A binder at this site on an OsmC family protein from Pseudomonadota faces two kinds of chemistry side by side. A helix presents a partly nonpolar surface, while the neighbouring strand offers backbone hydrogen-bonding groups amid acidic and basic side chains. Covering either means displacing water, and any polar group buried along the way needs a new partner.

Target sequence: MGPASPEIFIGSLSSCLTHIFLIHAAERQIPLTRLEVEVQADVDVRGGKTGYENIPFYPFNLRYTVDIDTSASEDEIAALHQAVETWCPVLNLIKRPQSLEGKIRYRHVAA

Starting nanobody sequence: QVQLVESGGGSAQPGGSLRLSCAVSGSISNVLIYGWFRQAPGKQRELVARIFSGSGKTNYADSVKGRFTISRDNGWNTVYLQSNSLKPEDSAVYYCNVQYYDFGDKRIKDYWGQGTQVTVSS

Modelled complex:
């Protein structure tokens, strides 16, 4: 059994951040020797239950950390971080409001 | 594992041309940069040219700008260095390089080829 769908979604943020950091560092000529991204979220198992309607039933309070080994300056790393936050697709997907339209194509069948 | 095999080295006259090839085989995910480096006797290895796998942009050492061109095939199975207007100071062992990210230990690492000799007569 694999991870639940919300965990897979949060894992895709970790993957996207890793990839975008690596691409932008390479093109900016920022030497990285190690890069490790961790994404965390809170889950409250009471969410969605009677009496806990104020508590999200979905993961919330997303945050990430990035550990970097580099000979680059703090200023170069700060600029890299800002570029990653601008251009990471999954990060922006999470942070920006989206239009989402659902349709059901229903066919009733005899029991 | 990525394996790199250079070819196309040899002797040239000043003003001549050589085309170096690097056959890239094995698992090639997570490659960041393909590059050519060179090392002359008694000198440190130096960057000649590189191509970024994400954007396809290229970058050259000043000493080769306008004379050398890095390129690749559509599948990134071969990376080339077209070396024109060769000079005696271009004589060196040329190495193919791949820089990649290892998800296992979270480190940026290199693969190196064995090198191919380029000799430009003086």
């Amino acid at each position: 059994m694999g991870p639940a769908s919300p965990e897979i979604f949060i894992g895709s943020l970790s993957s996207c951040l890793t990839h975008i950091f690596l691409i932008h560092a390479a093109e900016r000529q920022i030497p990285l020797t190690r890069l490790e991204v961790e994404v965390q979220a809170d889950v409250d198992v009471r969410g969605g239950k009677t009496g806990y309607e104020n508590i999200p039933f979905y993961p919330f309070n997303l945050r990430y950390t990035v550990d970097i080994d580099t000979s680059a300056s703090e200023d170069e790393i700060a600029a890299l971080h800002q570029a990653v936050e601008t251009w990471c697709p999954v990060l922006n997907l999470i942070k920006r409001p989206q239009s989402l339209e659902g349709k059901i194509r229903y066919r009733h069948v005899a029991a | 594992q990525v394996q790199l095999v250079e070819s196309g080295g040899g002797s040239a006259q000043p003003g001549g041309s050589l085309r170096l090839s690097c056959a890239v085989s094995g698992s090639i995910s997570n490659v960041l940069i393909y590059g050519w480096f060179r090392q002359a006797p008694g000198k440190q290895r130096e960057l000649v040219a590189r191509i970024f796998s994400g954007s396809g942009k290229t970058n050259y050492a000043d000493s080769v700008k306008g004379r050398f061109t890095i390129s690749r095939d559509n599948g990134w199975n071969t990376v080339y260095l077209q070396s024109n207007s060769l000079k005696p100071e271009d004589s060196a062992v040329y190495y193919c390089n791949v820089q990649y990210y290892d998800f296992g230990d979270k480190r940026i690492k290199d693969y190196w080829g064995q090198g191919t000799q380029v000799t430009v007569s003086s």

Residues are numbered sequentially along each chain, without an antibody numbering scheme. Every structure and outcome here is a computed view of the interface, and none comes from an experiment.

At the start, the binder's CDR3 spans helix and strand. Its Y101 lies against target T18, L22 and L35, and its K106 and I108 pair their backbones with target L35 and T33. From CDR1, binder L32 and I33 meet target L22 and A26, while CDR2 covers target A26, E27 and Q29. Mutations always refer to the binder.

The first mutant, L32→W/D105→Y, scores far below the starting design. Binder L32 rested against target L22 and binder D105 only grazed target R34; with both aromatic, the nanobody cannot be placed reliably. Tryptophan may be too bulky beside the helix, though the tyrosine could also contribute.

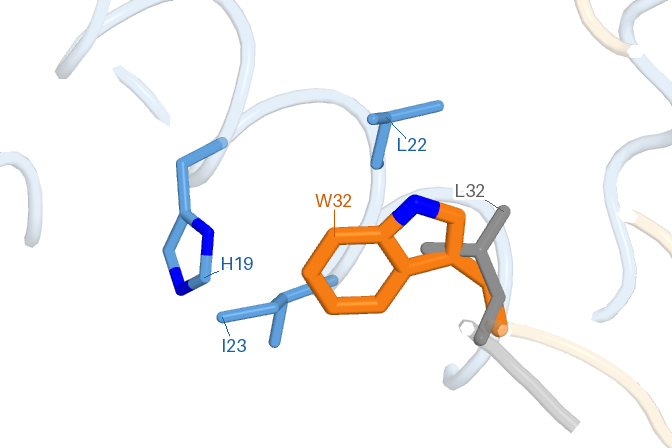
L32→W beside target H19, L22 and I23, with the old side chain gray, the new one orange and target residues blue. Only one of the repeated predictions is pictured each time, with dashes for its possible hydrogen bonds; the text follows the consensus of the predictions, so the two can differ.

With L32→M/R50→S/Y101→F, predicted binding is sharply reduced, and no dependable complex emerges. Methionine keeps position 32 nonpolar, but serine is probably too short for the hydrogen bond that binder R50 made to target Q29. Phenylalanine lacks the hydroxyl with which binder Y101 can bond to the backbone of target L35. Either polar loss could matter.

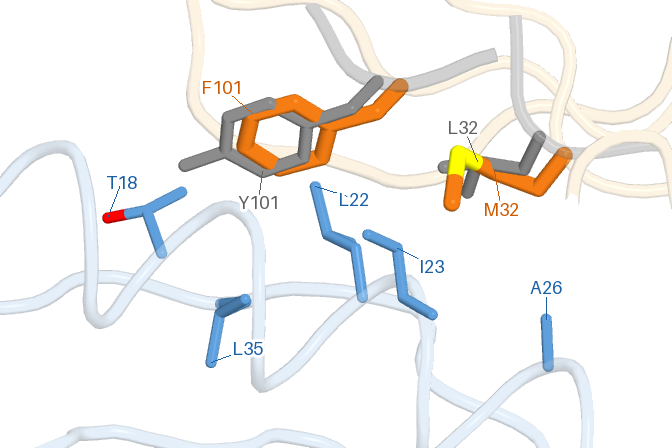
Y101→F and L32→M with target T18, L22, I23, A26 and L35.

G54→E/Y101→H scores below the starting design, again with an uncertain placement. Binder G54 sat at the fringe of target E27, so glutamate may bring like charges together. Histidine is aromatic, but shorter and more polar than tyrosine, and may struggle to cover target L22 while reaching the strand.

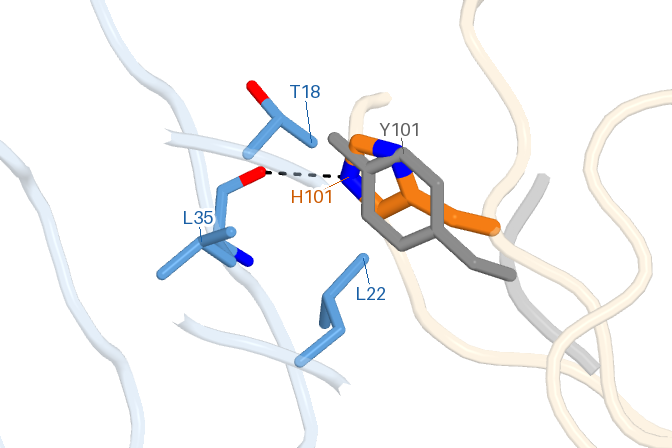
Y101→H with target T18, L22 and L35.

Predicted binding is improved by F52→I/R107→H. Binder I52 covers target A26 and E27 as phenylalanine did. Binder H107 stays against target R34, giving up arginine's salt bridge to target D69 but also removing a positive charge from beside R34, which may be a favorable trade. Meanwhile binder R50 gains a hydrogen bond to the backbone of target A26, and binder S55 loses its bond to target E27. Both mutations are carried forward in the best design so far.

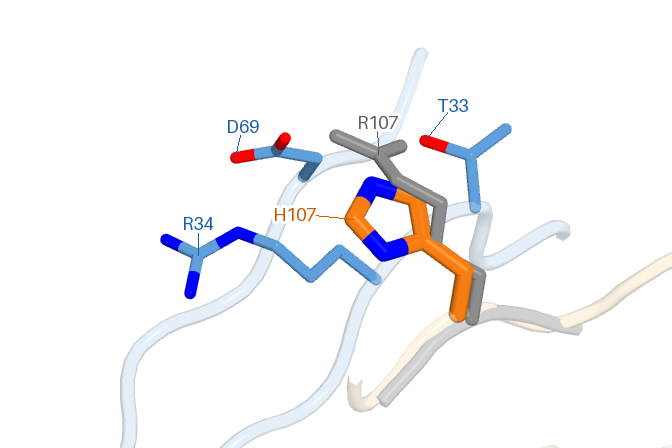
R107→H with target T33, R34 and D69.

I52→F/Y101→D scores far below that design and has no well-defined binding position. Phenylalanine at 52 was compatible with the starting interface, so suspicion falls on the aspartate. It replaces a ring lying over target T18 and L22 with a short, charged group that is costly to bury.

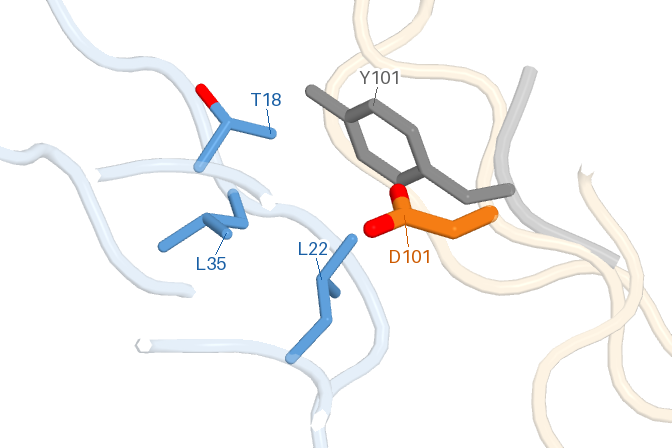
Y101→D with target T18, L22 and L35, the mutant overlaid on the earlier design's pose.

For L32→Q/Y101→D, predicted binding is also much weaker, with the docking unresolved. Both original binder residues touched target L22, and both replacements are polar. The likely cost is the loss of nonpolar cover for that leucine.

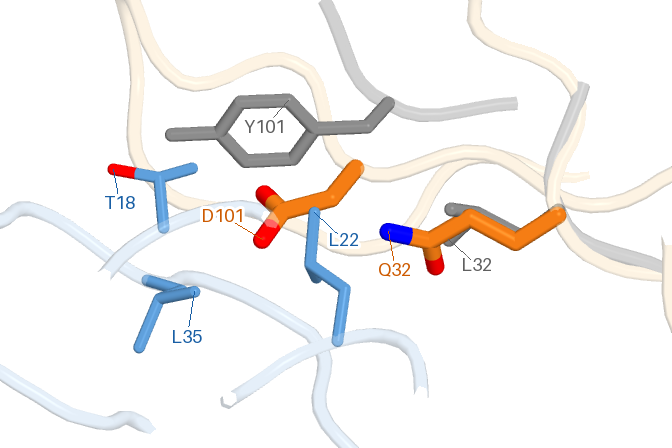
Y101→D and L32→Q with target T18, L22 and L35, the mutant overlaid on the earlier design's pose.

H107→R/I108→G brings a large drop in predicted binding and no trustworthy complex. Binder I108 nestled among target L22, L32, T33 and R34 while its backbone paired with T33. Glycine removes that side chain and makes the paired segment more flexible. This seems the larger problem, since the starting design accommodated arginine at 107.

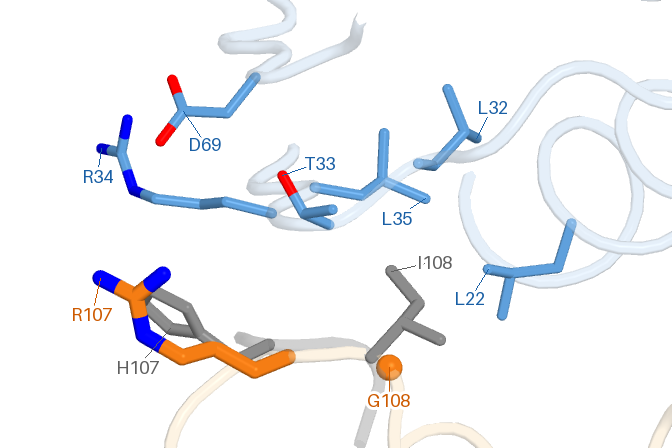
I108→G and H107→R with target L22, L32, T33, R34, L35 and D69.

I52→L/I108→H scores far below the best design so far, and the modelled interface shifts. Binder H108 leaves the strand, hydrogen bonding to the backbone of target L22 and leaning on target A25 and A26. Binder L52 now meets target I23, H24 and E27. The pairing of binder K106 with target L35 disappears, as does the contact of binder H107 with target R34. A polar ring apparently suits the isoleucine's niche poorly, although position 52 changes too.

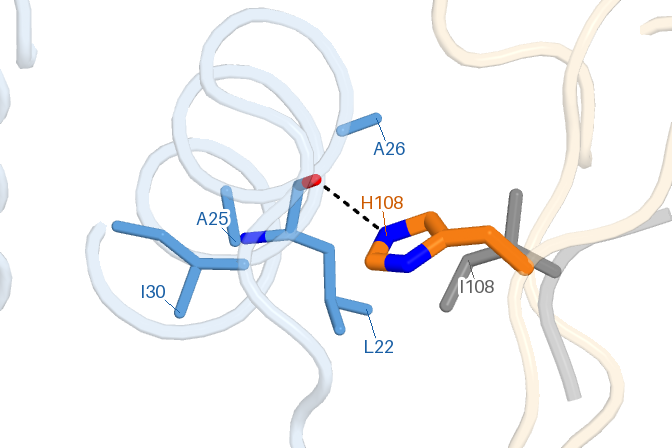
I108→H with target L22, A25, A26 and I30, the old binder overlaid on the new pose.

Predicted binding is greatly reduced with L32→R/K57→G, whose placement is unreliable. Binder K57 had only a marginal contact with target E27 to lose. Putting a charged arginine where leucine met target L22 is the more plausible cause.

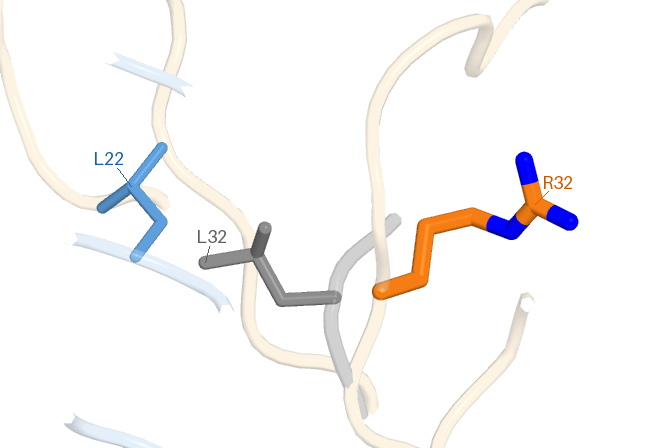
L32→R with target L22, the mutant overlaid on the earlier design's pose.

I33→V/K109→Y/D110→N scores above the best design so far and takes its place, with all three mutations retained. The smaller binder V33 only brushes target A26, where isoleucine sat against it, and binder R50 now rests on target Q29. Positions 109 and 110 make no lasting contact with the target before or after. The contacts do not clearly explain the gain, which might involve the shape or charge of CDR3.

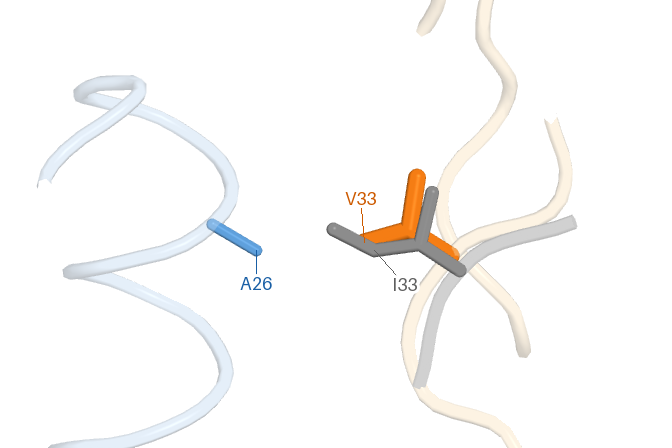
I33→V with target A26.

Y100→R/G104→S leaves predicted binding essentially unchanged and is not kept. Neither position engages the target consistently in either form, which probably explains the tolerance, even though position 100 adjoins binder Y101.

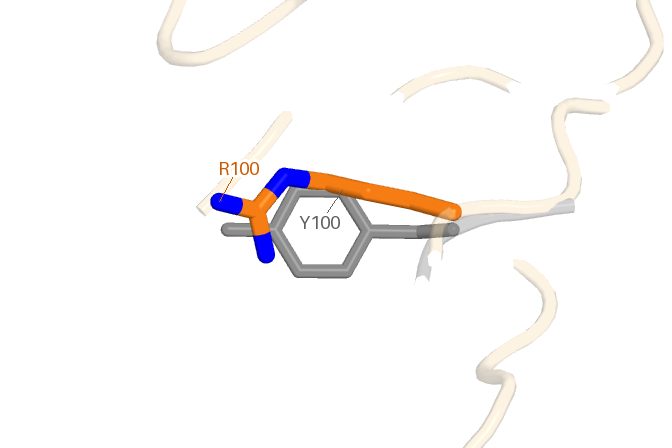
Y100→R, with no target residue near enough to be drawn.

K57→R/F103→S scores about level with the best design so far, which stays in place. Binder R57 forms a salt bridge with target E27, where lysine simply lay alongside it. Binder S103 loses the contact that phenylalanine makes with target H19 in this design. The gain and loss may cancel, or both may be minor.

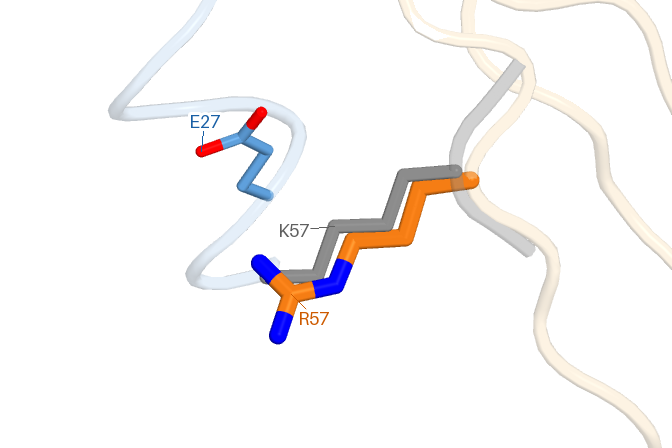
K57→R with target E27.

With I52→H/H107→S/I108→L, predicted binding is much weaker and no convincing arrangement is found. Histidine adds polarity over target A26, and serine offers less surface to target R34. Leucine remains nonpolar but lacks isoleucine's branch next to the backbone, which favors a strand conformation and may help the pairing with target T33. The three effects cannot be separated.

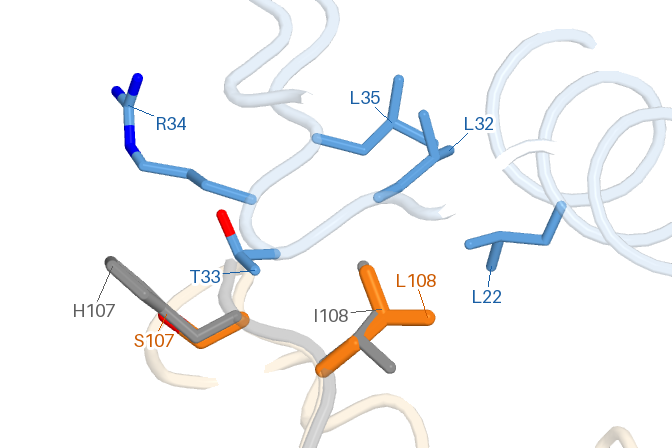
I108→L and H107→S with target L22, L32, T33, R34 and L35.

Predicted binding is about the same for S55→N/K106→H, so neither mutation is adopted. Binder N55 hydrogen bonds to target E27, which serine only skimmed, and binder Y101 picks up a side-chain contact with target L35. Binder H106 preserves both the backbone pairing with target L35 and the contact with target E36. Position 106 therefore seems to contribute through its backbone more than through lysine's charge.

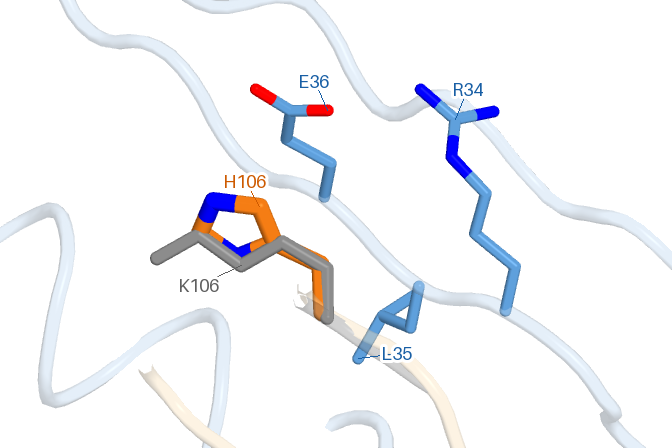
K106→H with target R34, L35 and E36.

F103→W/H107→Y improves predicted binding, and the pair enters the best design so far. Binder W103 lies against target S15 and T18, in place of phenylalanine's contact with target H19. Binder Y107 stays against target R34, where an uncharged aromatic ring can suit arginine's flat, positive group. The larger rings may cover the surface better, though neither is tested alone. The gain comes despite binder R50 losing touch with target Q29, and binder I108 with target R34.

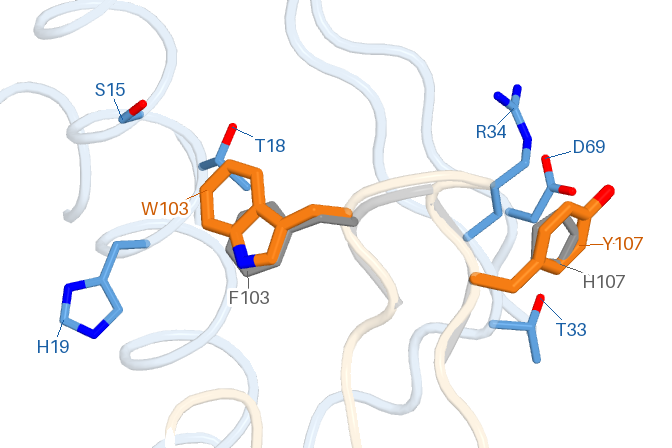
F103→W and H107→Y with target S15, T18, H19, T33, R34 and D69.

L32→G/Y101→F scores far below this design, leaving the complex ill-defined. Glycine removes the binder's CDR1 contact with target L22, and phenylalanine cannot make tyrosine's hydrogen bond to the backbone of target L35. Both mutants carrying F101 also alter position 32, so the hydroxyl's own contribution remains uncertain.

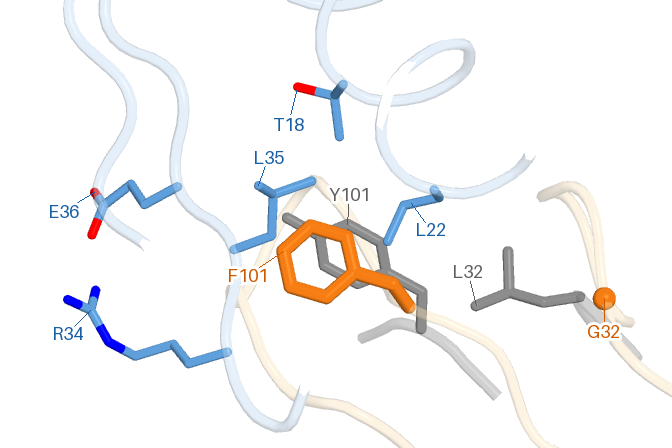
Y101→F and L32→G with target T18, L22, R34, L35 and E36, the mutant overlaid on the earlier design's pose.

L32→V/R50→I gives weaker predicted binding. Binder V32 still reaches target L22, and binder I108 regains its contact with target R34. Binder I50 sits against target A26 but cannot hydrogen bond to its backbone as arginine did. That lost bond is a reasonable explanation, although valine's smaller surface may also count.

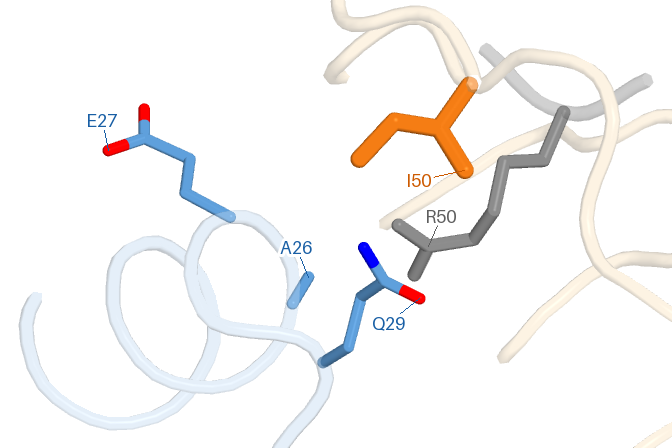
R50→I with target A26, E27 and Q29.

S55→E/K106→W/I108→Y reduces predicted binding steeply, and the nanobody has no reliable position. Glutamate brings negative charge near target E27, while two large rings replace the binder residues that pair with target L35 and T33. Tyrosine may overfill the space isoleucine occupied between target L22 and L32, but any of the three could contribute.

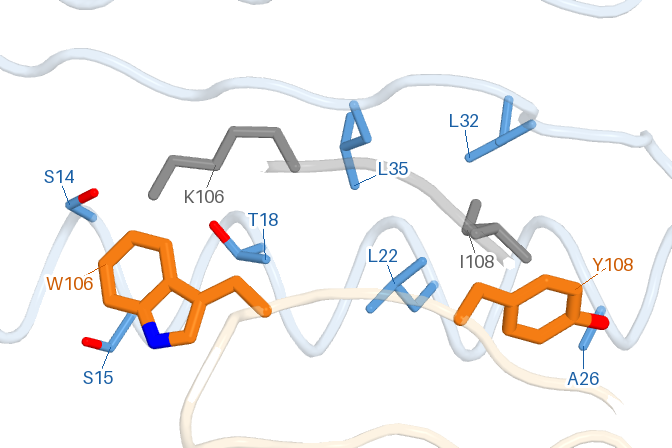
I108→Y and K106→W with target S14, S15, T18, L22, A26, L32 and L35.

The best design overall combines I33→V/F52→I/F103→W/R107→Y/K109→Y/D110→N. It scores far above the starting nanobody, and its interface is predicted with confidence.

Final sequence: QVQLVESGGGSAQPGGSLRLSCAVSGSISNVLVYGWFRQAPGKQRELVARIISGSGKTNYADSVKGRFTISRDNGWNTVYLQSNSLKPEDSAVYYCNVQYYDWGDKYIYNYWGQGTQVTVSS

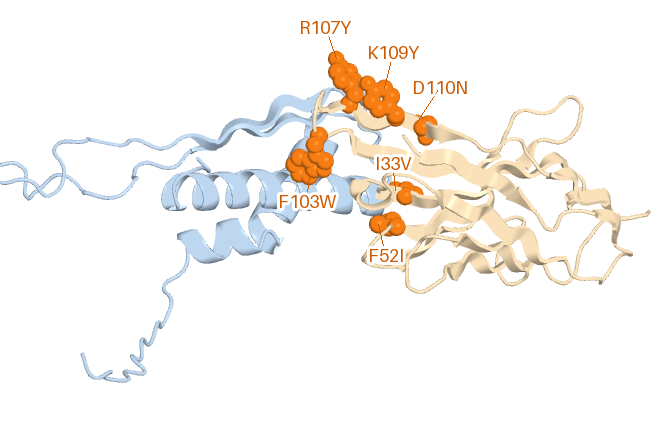
The whole final complex, with the target pale blue, the binder pale orange and side chains that differ from the start shown as orange spheres.

For this target, the predictions favor nonpolar cover around target L22 together with backbone pairing along the adjacent strand. Binder L32, Y101 and I108 form that core: a medium aliphatic side chain at 32, a ring able to hydrogen bond to the target L35 backbone at 101, and a branched aliphatic at 108. Every mutant altering one of them scores lower, though always with other mutations present. The backbones of binder 106 and 108 should stay paired with target L35 and T33, with either lysine or histidine acceptable at 106.

Around the core, the predictions favor arginine at binder 50 to reach the target A26 backbone, isoleucine at 52 over target A26 and E27, tryptophan at 103 against target S15 and T18, and an uncharged ring at 107 beside target R34. Mutants adding polar bonds to target E27 show no net gain, and binder positions 100 and 104 appear permissive. The changes to avoid are charged or strongly polar groups against target L22, glycine or bulky rings at binder 32 and 108, and, more tentatively, acidic residues near target E27.